A phenylalanine one step from the end of the chain is the landmark of this binding site, on a DUF732 domain-containing protein from Mycobacterium asiaticum. The binder was a 121-residue nanobody, numbered here sequentially rather than by an antibody scheme. Every structure and verdict below came from computation, not from experiment.

The target: MTLQDHNYTKWLSESGVNYQGRVSTQWMIDQAHTTCSMLDQDPTPATYQATMARLVGGPGNFTQQEAKSTVYAAIQTYCHNHISLVFG

The starting nanobody: QVQLVESGGGLVQAGGSLRLSCAASGFTSSIDLMRWYRQAPGKEREWVAAIVGVLGSTYYADSVKGRFTISRDNAKNTVYLQMNSLKPEDTAVYYCNVFGSSGGVLLTDYWGQGTQVTVSA

Predicted structure:
Amino acid sequence: MTLQDHNYTKWLSESGVNYQGRVSTQWMIDQAHTTCSMLDQDPTPATYQATMARLVGGPGNFTQQEAKSTVYAAIQTYCHNHISLVFG
Amino acid sequence: QVQLVESGGGLVQAGGSLRLSCAASGFTSSIDLMRWYRQAPGKEREWVAAIVGVLGSTYYADSVKGRFTISRDNAKNTVYLQMNSLKPEDTAVYYCNVFGSSGGVLLTDYWGQGTQVTVSA
Repeated sequence: MTLQDHNYTKWLSESGVNYQGRVSTQWMIDQAHTTCSMLDQDPTPATYQATMARLVGGPGNFTQQEAKSTVYAAIQTYCHNHISLVFG
Repeated sequence: QVQLVESGGGLVQAGGSLRLSCAASGFTSSIDLMRWYRQAPGKEREWVAAIVGVLGSTYYADSVKGRFTISRDNAKNTVYLQMNSLKPEDTAVYYCNVFGSSGGVLLTDYWGQGTQVTVSA
């Protein structure tokens, strides 16, 4: 686990995102990189909404609010250059 | 128990300055996202400025860049919006928003009630 990965898991915990028991920590890290890759390809509000929808429809059974908090932590940790999409 | 209390709005001449304050209490997360939005009559609410997380990085809409400054006083749990070189098109109700957590609860958007800013020609 990298220093970024450690910070990400810390911020997920601070955000109240309780994913353990549903999906692994590595799965969460992998999804954060997917979020960043999607936004790198297409940094639009539609793609930002899609990054949250993938989590809601995924194996973790995340709520909308859990997905929003997760994507915020992911962008802040791994792709801060896309953080303005969160402001909208 | 979360509270947001906005202040500092008013009437000002074009070219003037105002400082808005948002007193935020009850938040426990260090990752909080604090934002200002504005809504002019008949228009959709638009994002103005943000101050992000632990590092306190700041971001601005193009329309206010170089004129507005968002800042945060952690000791007072207060977010400020310093508005300089005001234009009539800055006239709006300004809203404070915090995407934050209280007591380990999931991050949630909290909104203030808004403060009116009116810029006369």

That landmark, the target's Phe87, began surrounded by the binder's Leu33, Arg35, Trp47, Ala50, Val52 and Tyr59. The binder's CDR1 reached target Trp11, Tyr72 and Gln76, while CDR3 lay across target Ser15, Gly16 and the helix from Gln65 to Tyr72. Each mutant was built on, and compared with, the best design so far: the incumbent.

The mutant p.Val105Gly/p.Leu106Gly gave a large gain in predicted affinity. In CDR3, Val105 had only grazed target Ser15, and Leu106 had rested against Gly16, Val17, Gln65 and Glu66. Both glycines instead hydrogen-bonded through their backbones to target Gly16 and Gln65, and Gly106 to Ser15 too. Shedding side chains probably let the loop lie closer. CDR1 also rearranged, with Asp32 now bonding to target Tyr72 and Gln76. This became the incumbent.

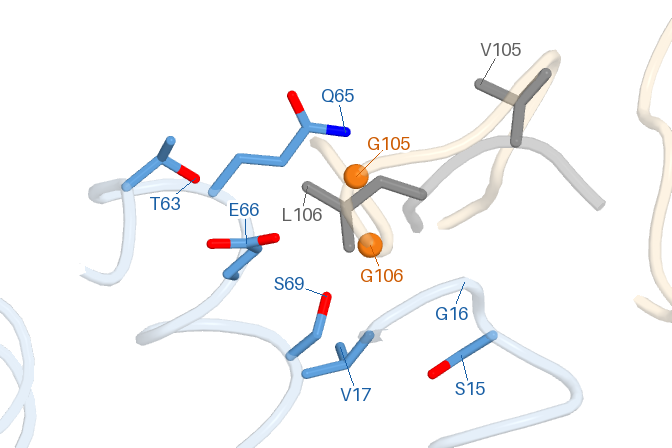
p.Val105Gly/p.Leu106Gly near target Ser15, Gly16 and Gln65, with old side chains gray, new ones orange and target residues blue. Each close-up shows one of several predicted models, with close polar atoms joined by dashes; only those that persist from model to model count as bonds in the text.

The binder was next altered by p.Gly53Ser, and its predicted grip loosened. Neither residue at this CDR2 position held a steady contact, so the effect was presumably indirect: binder Asp32 lost its bonds to target Tyr72 and Gln76, although Leu55 and Tyr59 picked up target His80. The incumbent stayed.

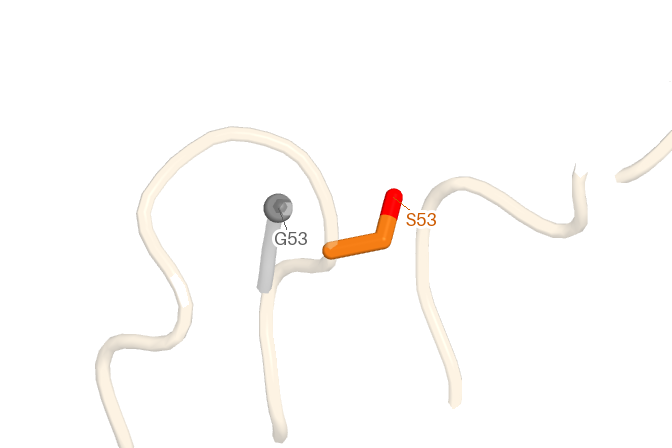
p.Gly53Ser, with no target residue close enough to draw.

Introducing p.Ser30Arg/p.Val54Leu/p.Gly56Asp into CDR1 and CDR2 favored predicted binding. None of the three positions touched the target steadily, before or after, and binder Asp32 merely replaced Leu107 against target Trp11. The contacts did not explain the gain, but all three mutations were carried forward.

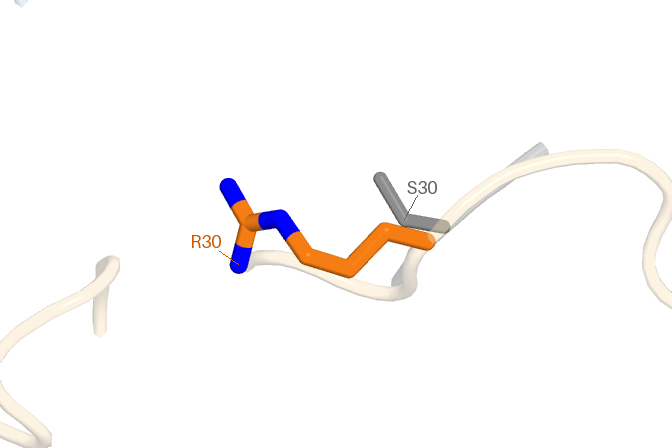
p.Ser30Arg, with no target residue within drawing range.

With p.Gly104Pro, computed binding came out about equal to the incumbent's. Glycine and proline alike only brushed target Gly16 and Gln65, so this part of CDR3 apparently had room for a rigid ring but little use for it. The proline was not kept.

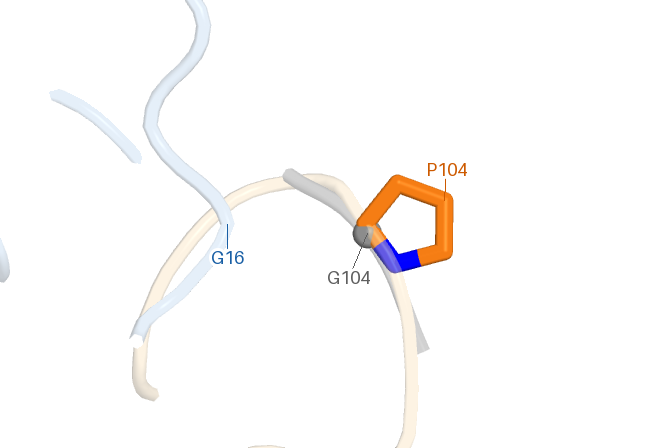
p.Gly104Pro beside target Gly16.

The mutant p.Asp32Phe/p.Arg35Ser/p.Ser101Asn suffered a large loss of predicted affinity. No reliable bound structure emerged. Phenylalanine could not reproduce Asp32's hydrogen bonds to target Tyr72 and Gln76, and serine was probably too short to replace Arg35 at the backbone of target Val86. Ser101 had hardly touched the target.

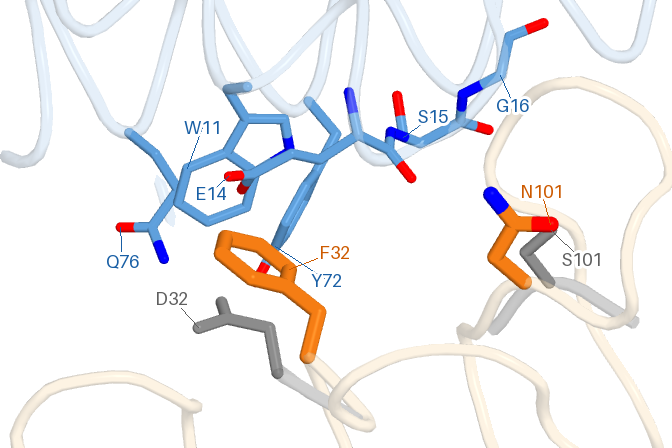
p.Asp32Phe and p.Ser101Asn laid onto the earlier design's pose, near target Trp11, Ser15, Tyr72 and Gln76.

Altering CDR3 by p.Phe99Tyr/p.Gly106Asn loosened the modelled grip drastically. The placement of the nanobody became uncertain. Phe99 had leaned on target Lys68 and Tyr72, and Gly106 had bonded to Ser15, Gly16 and Gln65. A side chain at 106 may have obstructed that close approach, though the added hydroxyl at 99 could also have mattered.

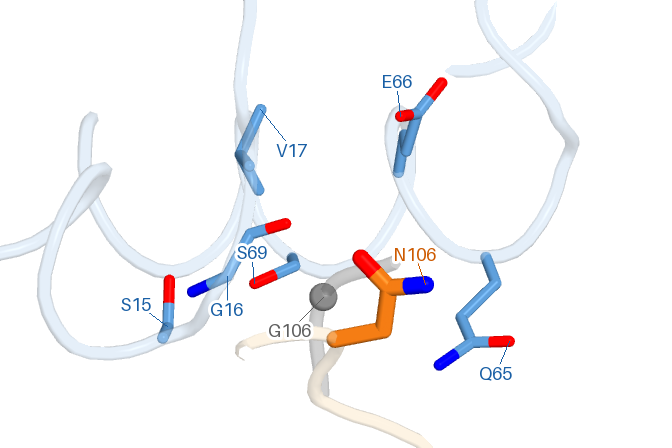
p.Gly106Asn laid onto the earlier design's pose, by target Ser15, Gly16 and Gln65.

The pair p.Asp32Glu/p.Leu107Phe strongly disfavored predicted binding. There was no trustworthy complex to inspect. Glutamate kept the charge of Asp32 but lengthened its reach, while phenylalanine put a ring where Leu107 had fitted against target Ser15 and Ser69. Either might have overfilled its space.

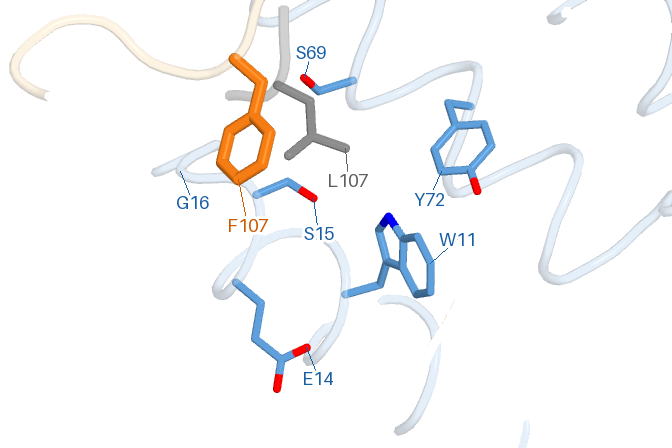
p.Leu107Phe among target Trp11, Ser15, Ser69 and Tyr72.

With p.Asp32Tyr/p.Leu107Asn, computed binding was far weaker than the incumbent's. Again the binding mode was unresolved. A bulky ring replaced the small acid that bonded to target Tyr72 and Gln76, and a polar amide replaced leucine's greasy surface, so neither could be blamed alone.

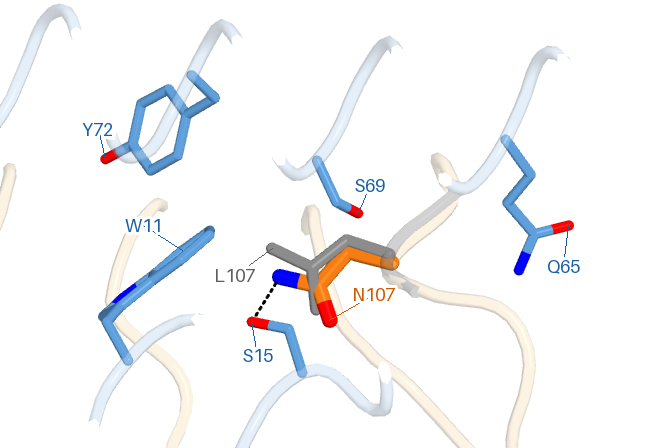
p.Leu107Asn near target Ser15, Ser69 and Tyr72.

The mutant p.Gly106Leu/p.Leu107Met/p.Thr108Glu showed a steep drop in predicted affinity. The restored Leu106 lay against target Gly16, Gln65 and Glu66, but glycine's backbone bonds were gone. Met107 bonded to target Ser15 while letting go of Ser69, and Glu108 only skimmed Gln65, where threonine had packed. As in the starting design, side-chain contact at 106 seemed a poor substitute for backbone pairing.

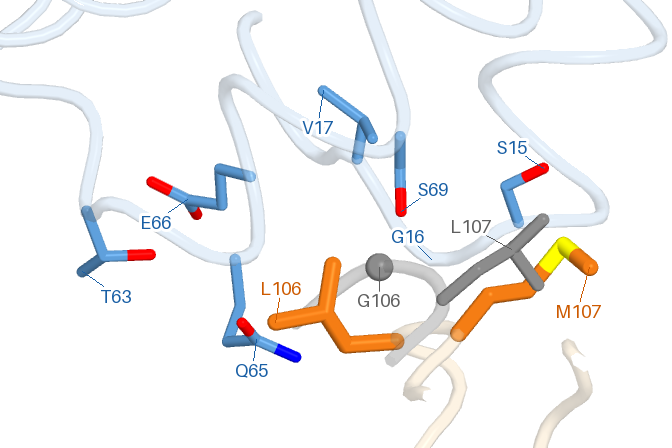
p.Gly106Leu and p.Leu107Met against target Ser15, Gly16, Gln65 and Ser69.

The binder was then altered by p.Gly105Glu, which loosened its predicted hold. Glutamate kept the backbone bond to target Gln65, lost the one to Gly16, and brought its negative charge up against target Glu66. Repulsion plausibly added to the cost of the missing bond, which the original valine had also lacked.

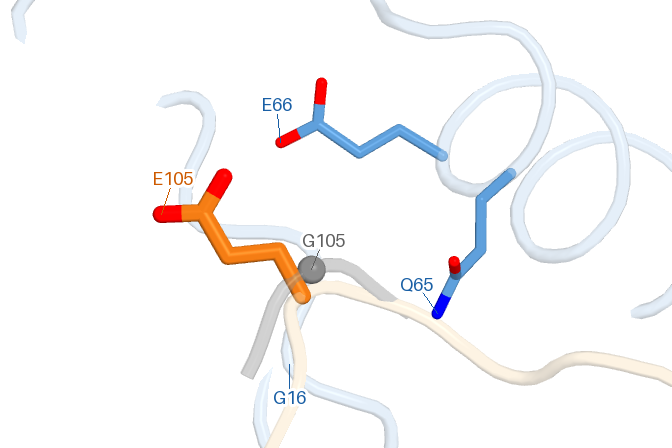
p.Gly105Glu next to target Gly16, Gln65 and Glu66.

Making p.Ser29Ala/p.Asp32Gly/p.Val52Ile disfavored modelled binding. Gly32 managed a backbone bond to target Tyr72 but gave up aspartate's contacts with Gln76 and Trp11. Ile52 rested on target Ile83 instead of Phe87, and Ala29 lost serine's faint touch on Glu14. The thinner CDR1 network was a plausible culprit, though not an isolated one.

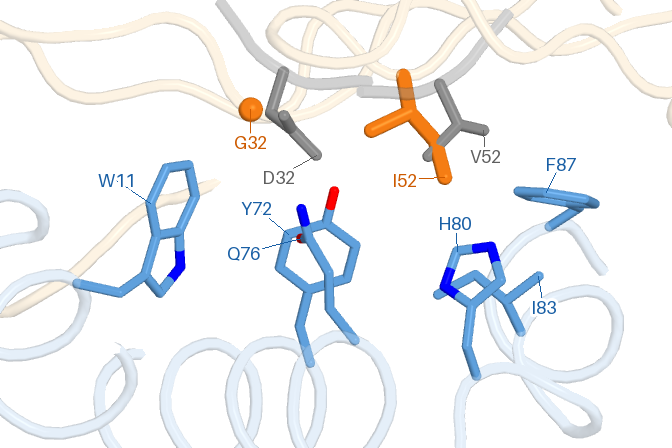
p.Asp32Gly and p.Val52Ile near target Trp11, Tyr72, Gln76, Ile83 and Phe87.

With p.Gly53Ser, tried this time on the background containing Arg30, Leu54 and Asp56, predicted binding came out stronger than the incumbent's. Glycine had grazed target Gln76, and serine made no lasting contact. Its neighbors did: Leu54 settled on target Trp11 and Gln76, and Leu55 on Gln76, while Asp32 kept its bonds. Serine may have shaped CDR2 in a way that paid off only with the newer residues around it. A mutation that had hurt earlier thus joined the incumbent.

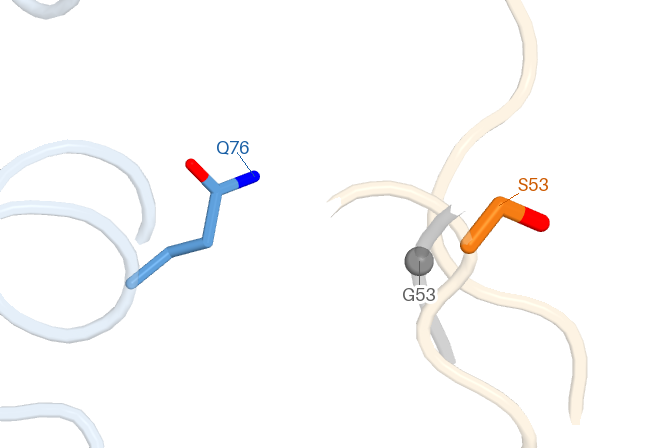
p.Gly53Ser near target Gln76.

The mutant p.Asp32Tyr/p.Tyr59Ile/p.Leu107Asn brought a large predicted loss in affinity. It had no dependable pose. Besides repeating an earlier pair of mutations, it removed the Tyr59 ring from target Ile83 and Phe87. That pair had already fared badly, so little could be learned about isoleucine.

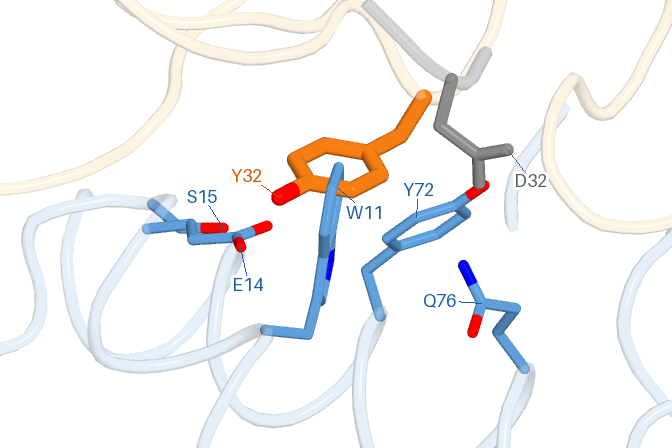
p.Asp32Tyr laid onto the earlier design's pose, among target Trp11, Tyr72 and Gln76.

Altering the binder by p.Gly105Asn/p.Gly106Tyr greatly loosened its computed grip. The complex could not be placed with confidence. Both glycines had held their backbones against target Gly16 and Gln65, an arrangement that new side chains probably prevented.

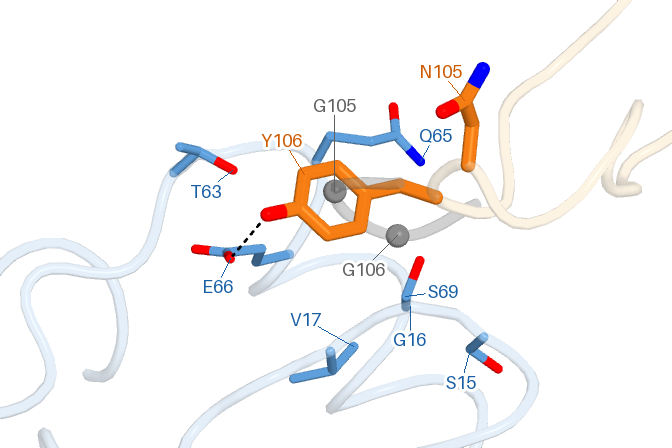
p.Gly105Asn/p.Gly106Tyr by target Ser15, Gly16, Gln65 and Glu66.

The combination p.Arg35Val/p.Tyr59Ile/p.Asp109Trp weighed heavily against predicted binding. No convincing pose remained. Arg35 had bonded to the backbone of target Val86, Tyr59 had covered Ile83 and Phe87, and Asp109 had formed a salt bridge with Lys68. Valine and tryptophan could supply neither charge, but the individual costs were inseparable.

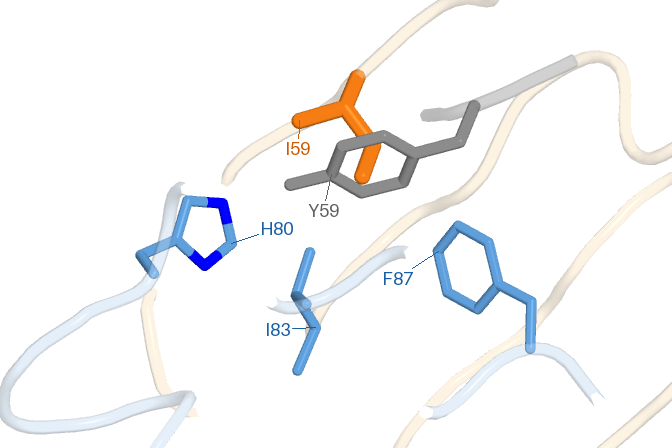
p.Tyr59Ile beside target His80, Ile83 and Phe87.

With p.Arg30Asp/p.Phe99Trp, modelled binding was weaker than the incumbent's. Arg30, which by now lay on target Trp11, gave way to an aspartate with no steady contact. Trp99 touched the same target Lys68, Ser69 and Tyr72 as phenylalanine, yet the binder's two glycines lost their bonds to Ser15 and Gly16. The larger ring may have nudged CDR3 out of position.

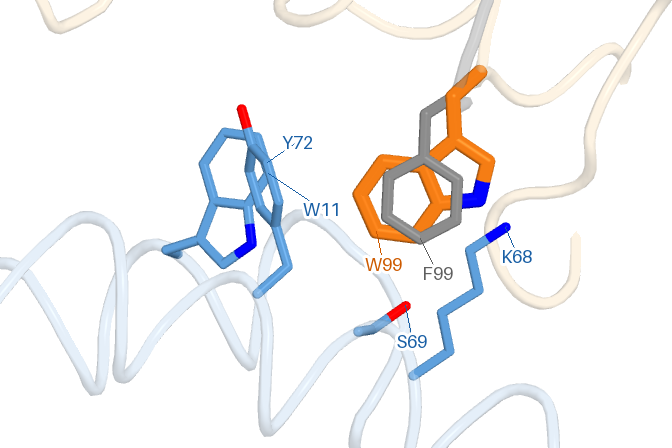
p.Phe99Trp against target Lys68, Ser69 and Tyr72.

The mutant p.Leu33Trp/p.Val52Trp/p.Leu55Tyr lost a great deal of predicted affinity. Its pose was too uncertain to interpret. Leu33 had spanned target Tyr72 and Phe87, Val52 had touched Phe87, and Leu55 had lain on Gln76 and His80. Three aromatics probably crowded a surface that compact side chains already filled.

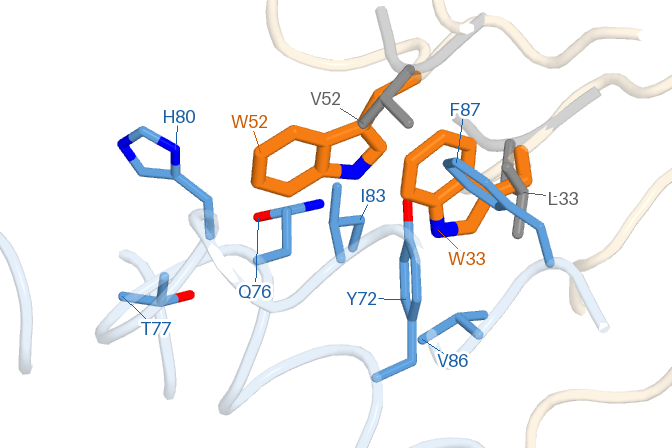
p.Leu33Trp and p.Val52Trp laid onto the earlier design's pose, near target Tyr72, Ile83 and Phe87.

The binder was altered by p.Tyr59Trp/p.Gly104Leu/p.Leu107Thr, and its predicted grip slackened sharply. Trp59 kept target Ile83 and Phe87 and added Ser84, while Leu104 found no stable partner. Thr107 hydrogen-bonded to target Ser15 and Ser69 but lacked leucine's packing, and binder Phe99 slipped off Ser69. The extra hydrogen bonds apparently did not make up for what was lost.

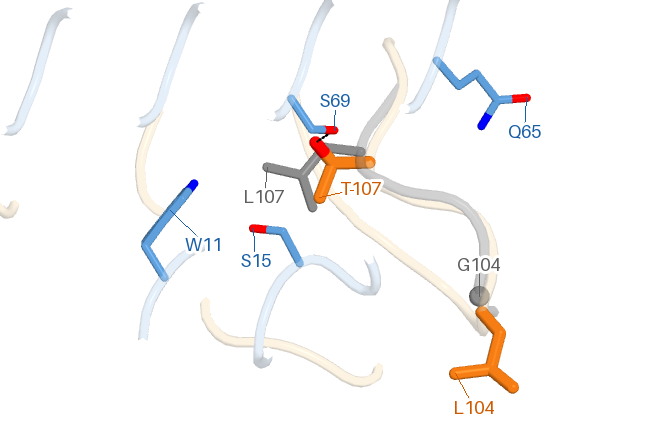
p.Leu107Thr and p.Gly104Leu near target Trp11, Ser15, Gln65 and Ser69.

Introducing p.Val52Ala into CDR2 strongly disfavored computed binding. Valine had packed against target Phe87, whereas alanine only grazed Tyr72. The damage spread, with binder Asp32 losing both hydrogen bonds and Leu55 leaving target Gln76. Two methyl groups seemingly helped seat both CDR1 and CDR2.

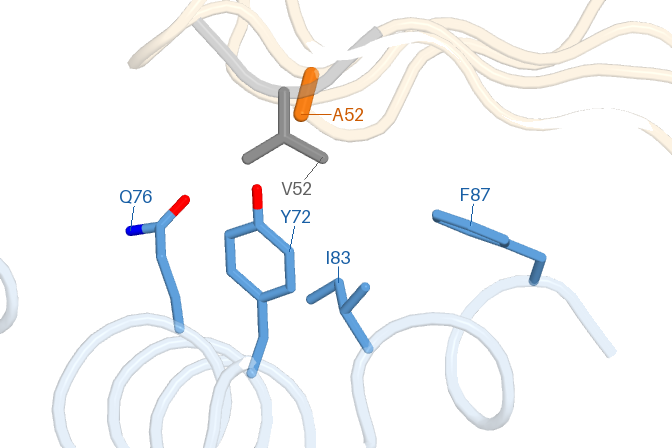
p.Val52Ala among target Tyr72, Gln76, Ile83 and Phe87.

The best design overall was therefore p.Ser30Arg/p.Gly53Ser/p.Val54Leu/p.Gly56Asp/p.Val105Gly/p.Leu106Gly, predicted to bind far better than the start, with a confidently modelled interface.

Its sequence: QVQLVESGGGLVQAGGSLRLSCAASGFTSRIDLMRWYRQAPGKEREWVAAIVSLLDSTYYADSVKGRFTISRDNAKNTVYLQMNSLKPEDTAVYYCNVFGSSGGGGLTDYWGQGTQVTVSA

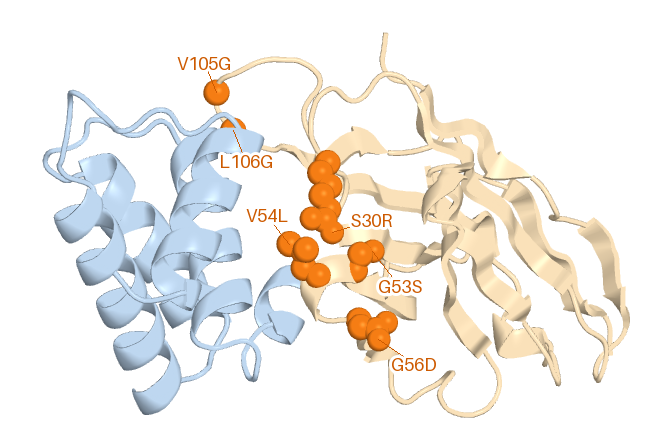
The final complex, with the target pale blue, the binder pale orange and side chains that differ from the start as orange spheres.

Around target Phe87, the predictions favored a snug hydrophobic cradle, lined by the binder's Leu33, Trp47, Ala50, Val52 and Tyr59, with Arg35 and Tyr37 bonding to the nearby target backbone. At target Ser15, Gly16 and Gln65 they favored bare backbone, supplied by glycines at 105 and 106 and flanked by Leu107 and Phe99. Target Tyr72 and Gln76 were best served by a short acid at 32, with leucines at 54 and 55 packing alongside, and target Lys68 paired with Asp109. Serine at 53 helped only once its surroundings had changed.

The models argued against side chains at 105 and 106, especially an acid facing target Glu66, and against shrinking Val52. Every mutant that replaced Asp32 or Leu107, or put a larger aromatic into the cradle, also fared worse, although those mutations always came with others.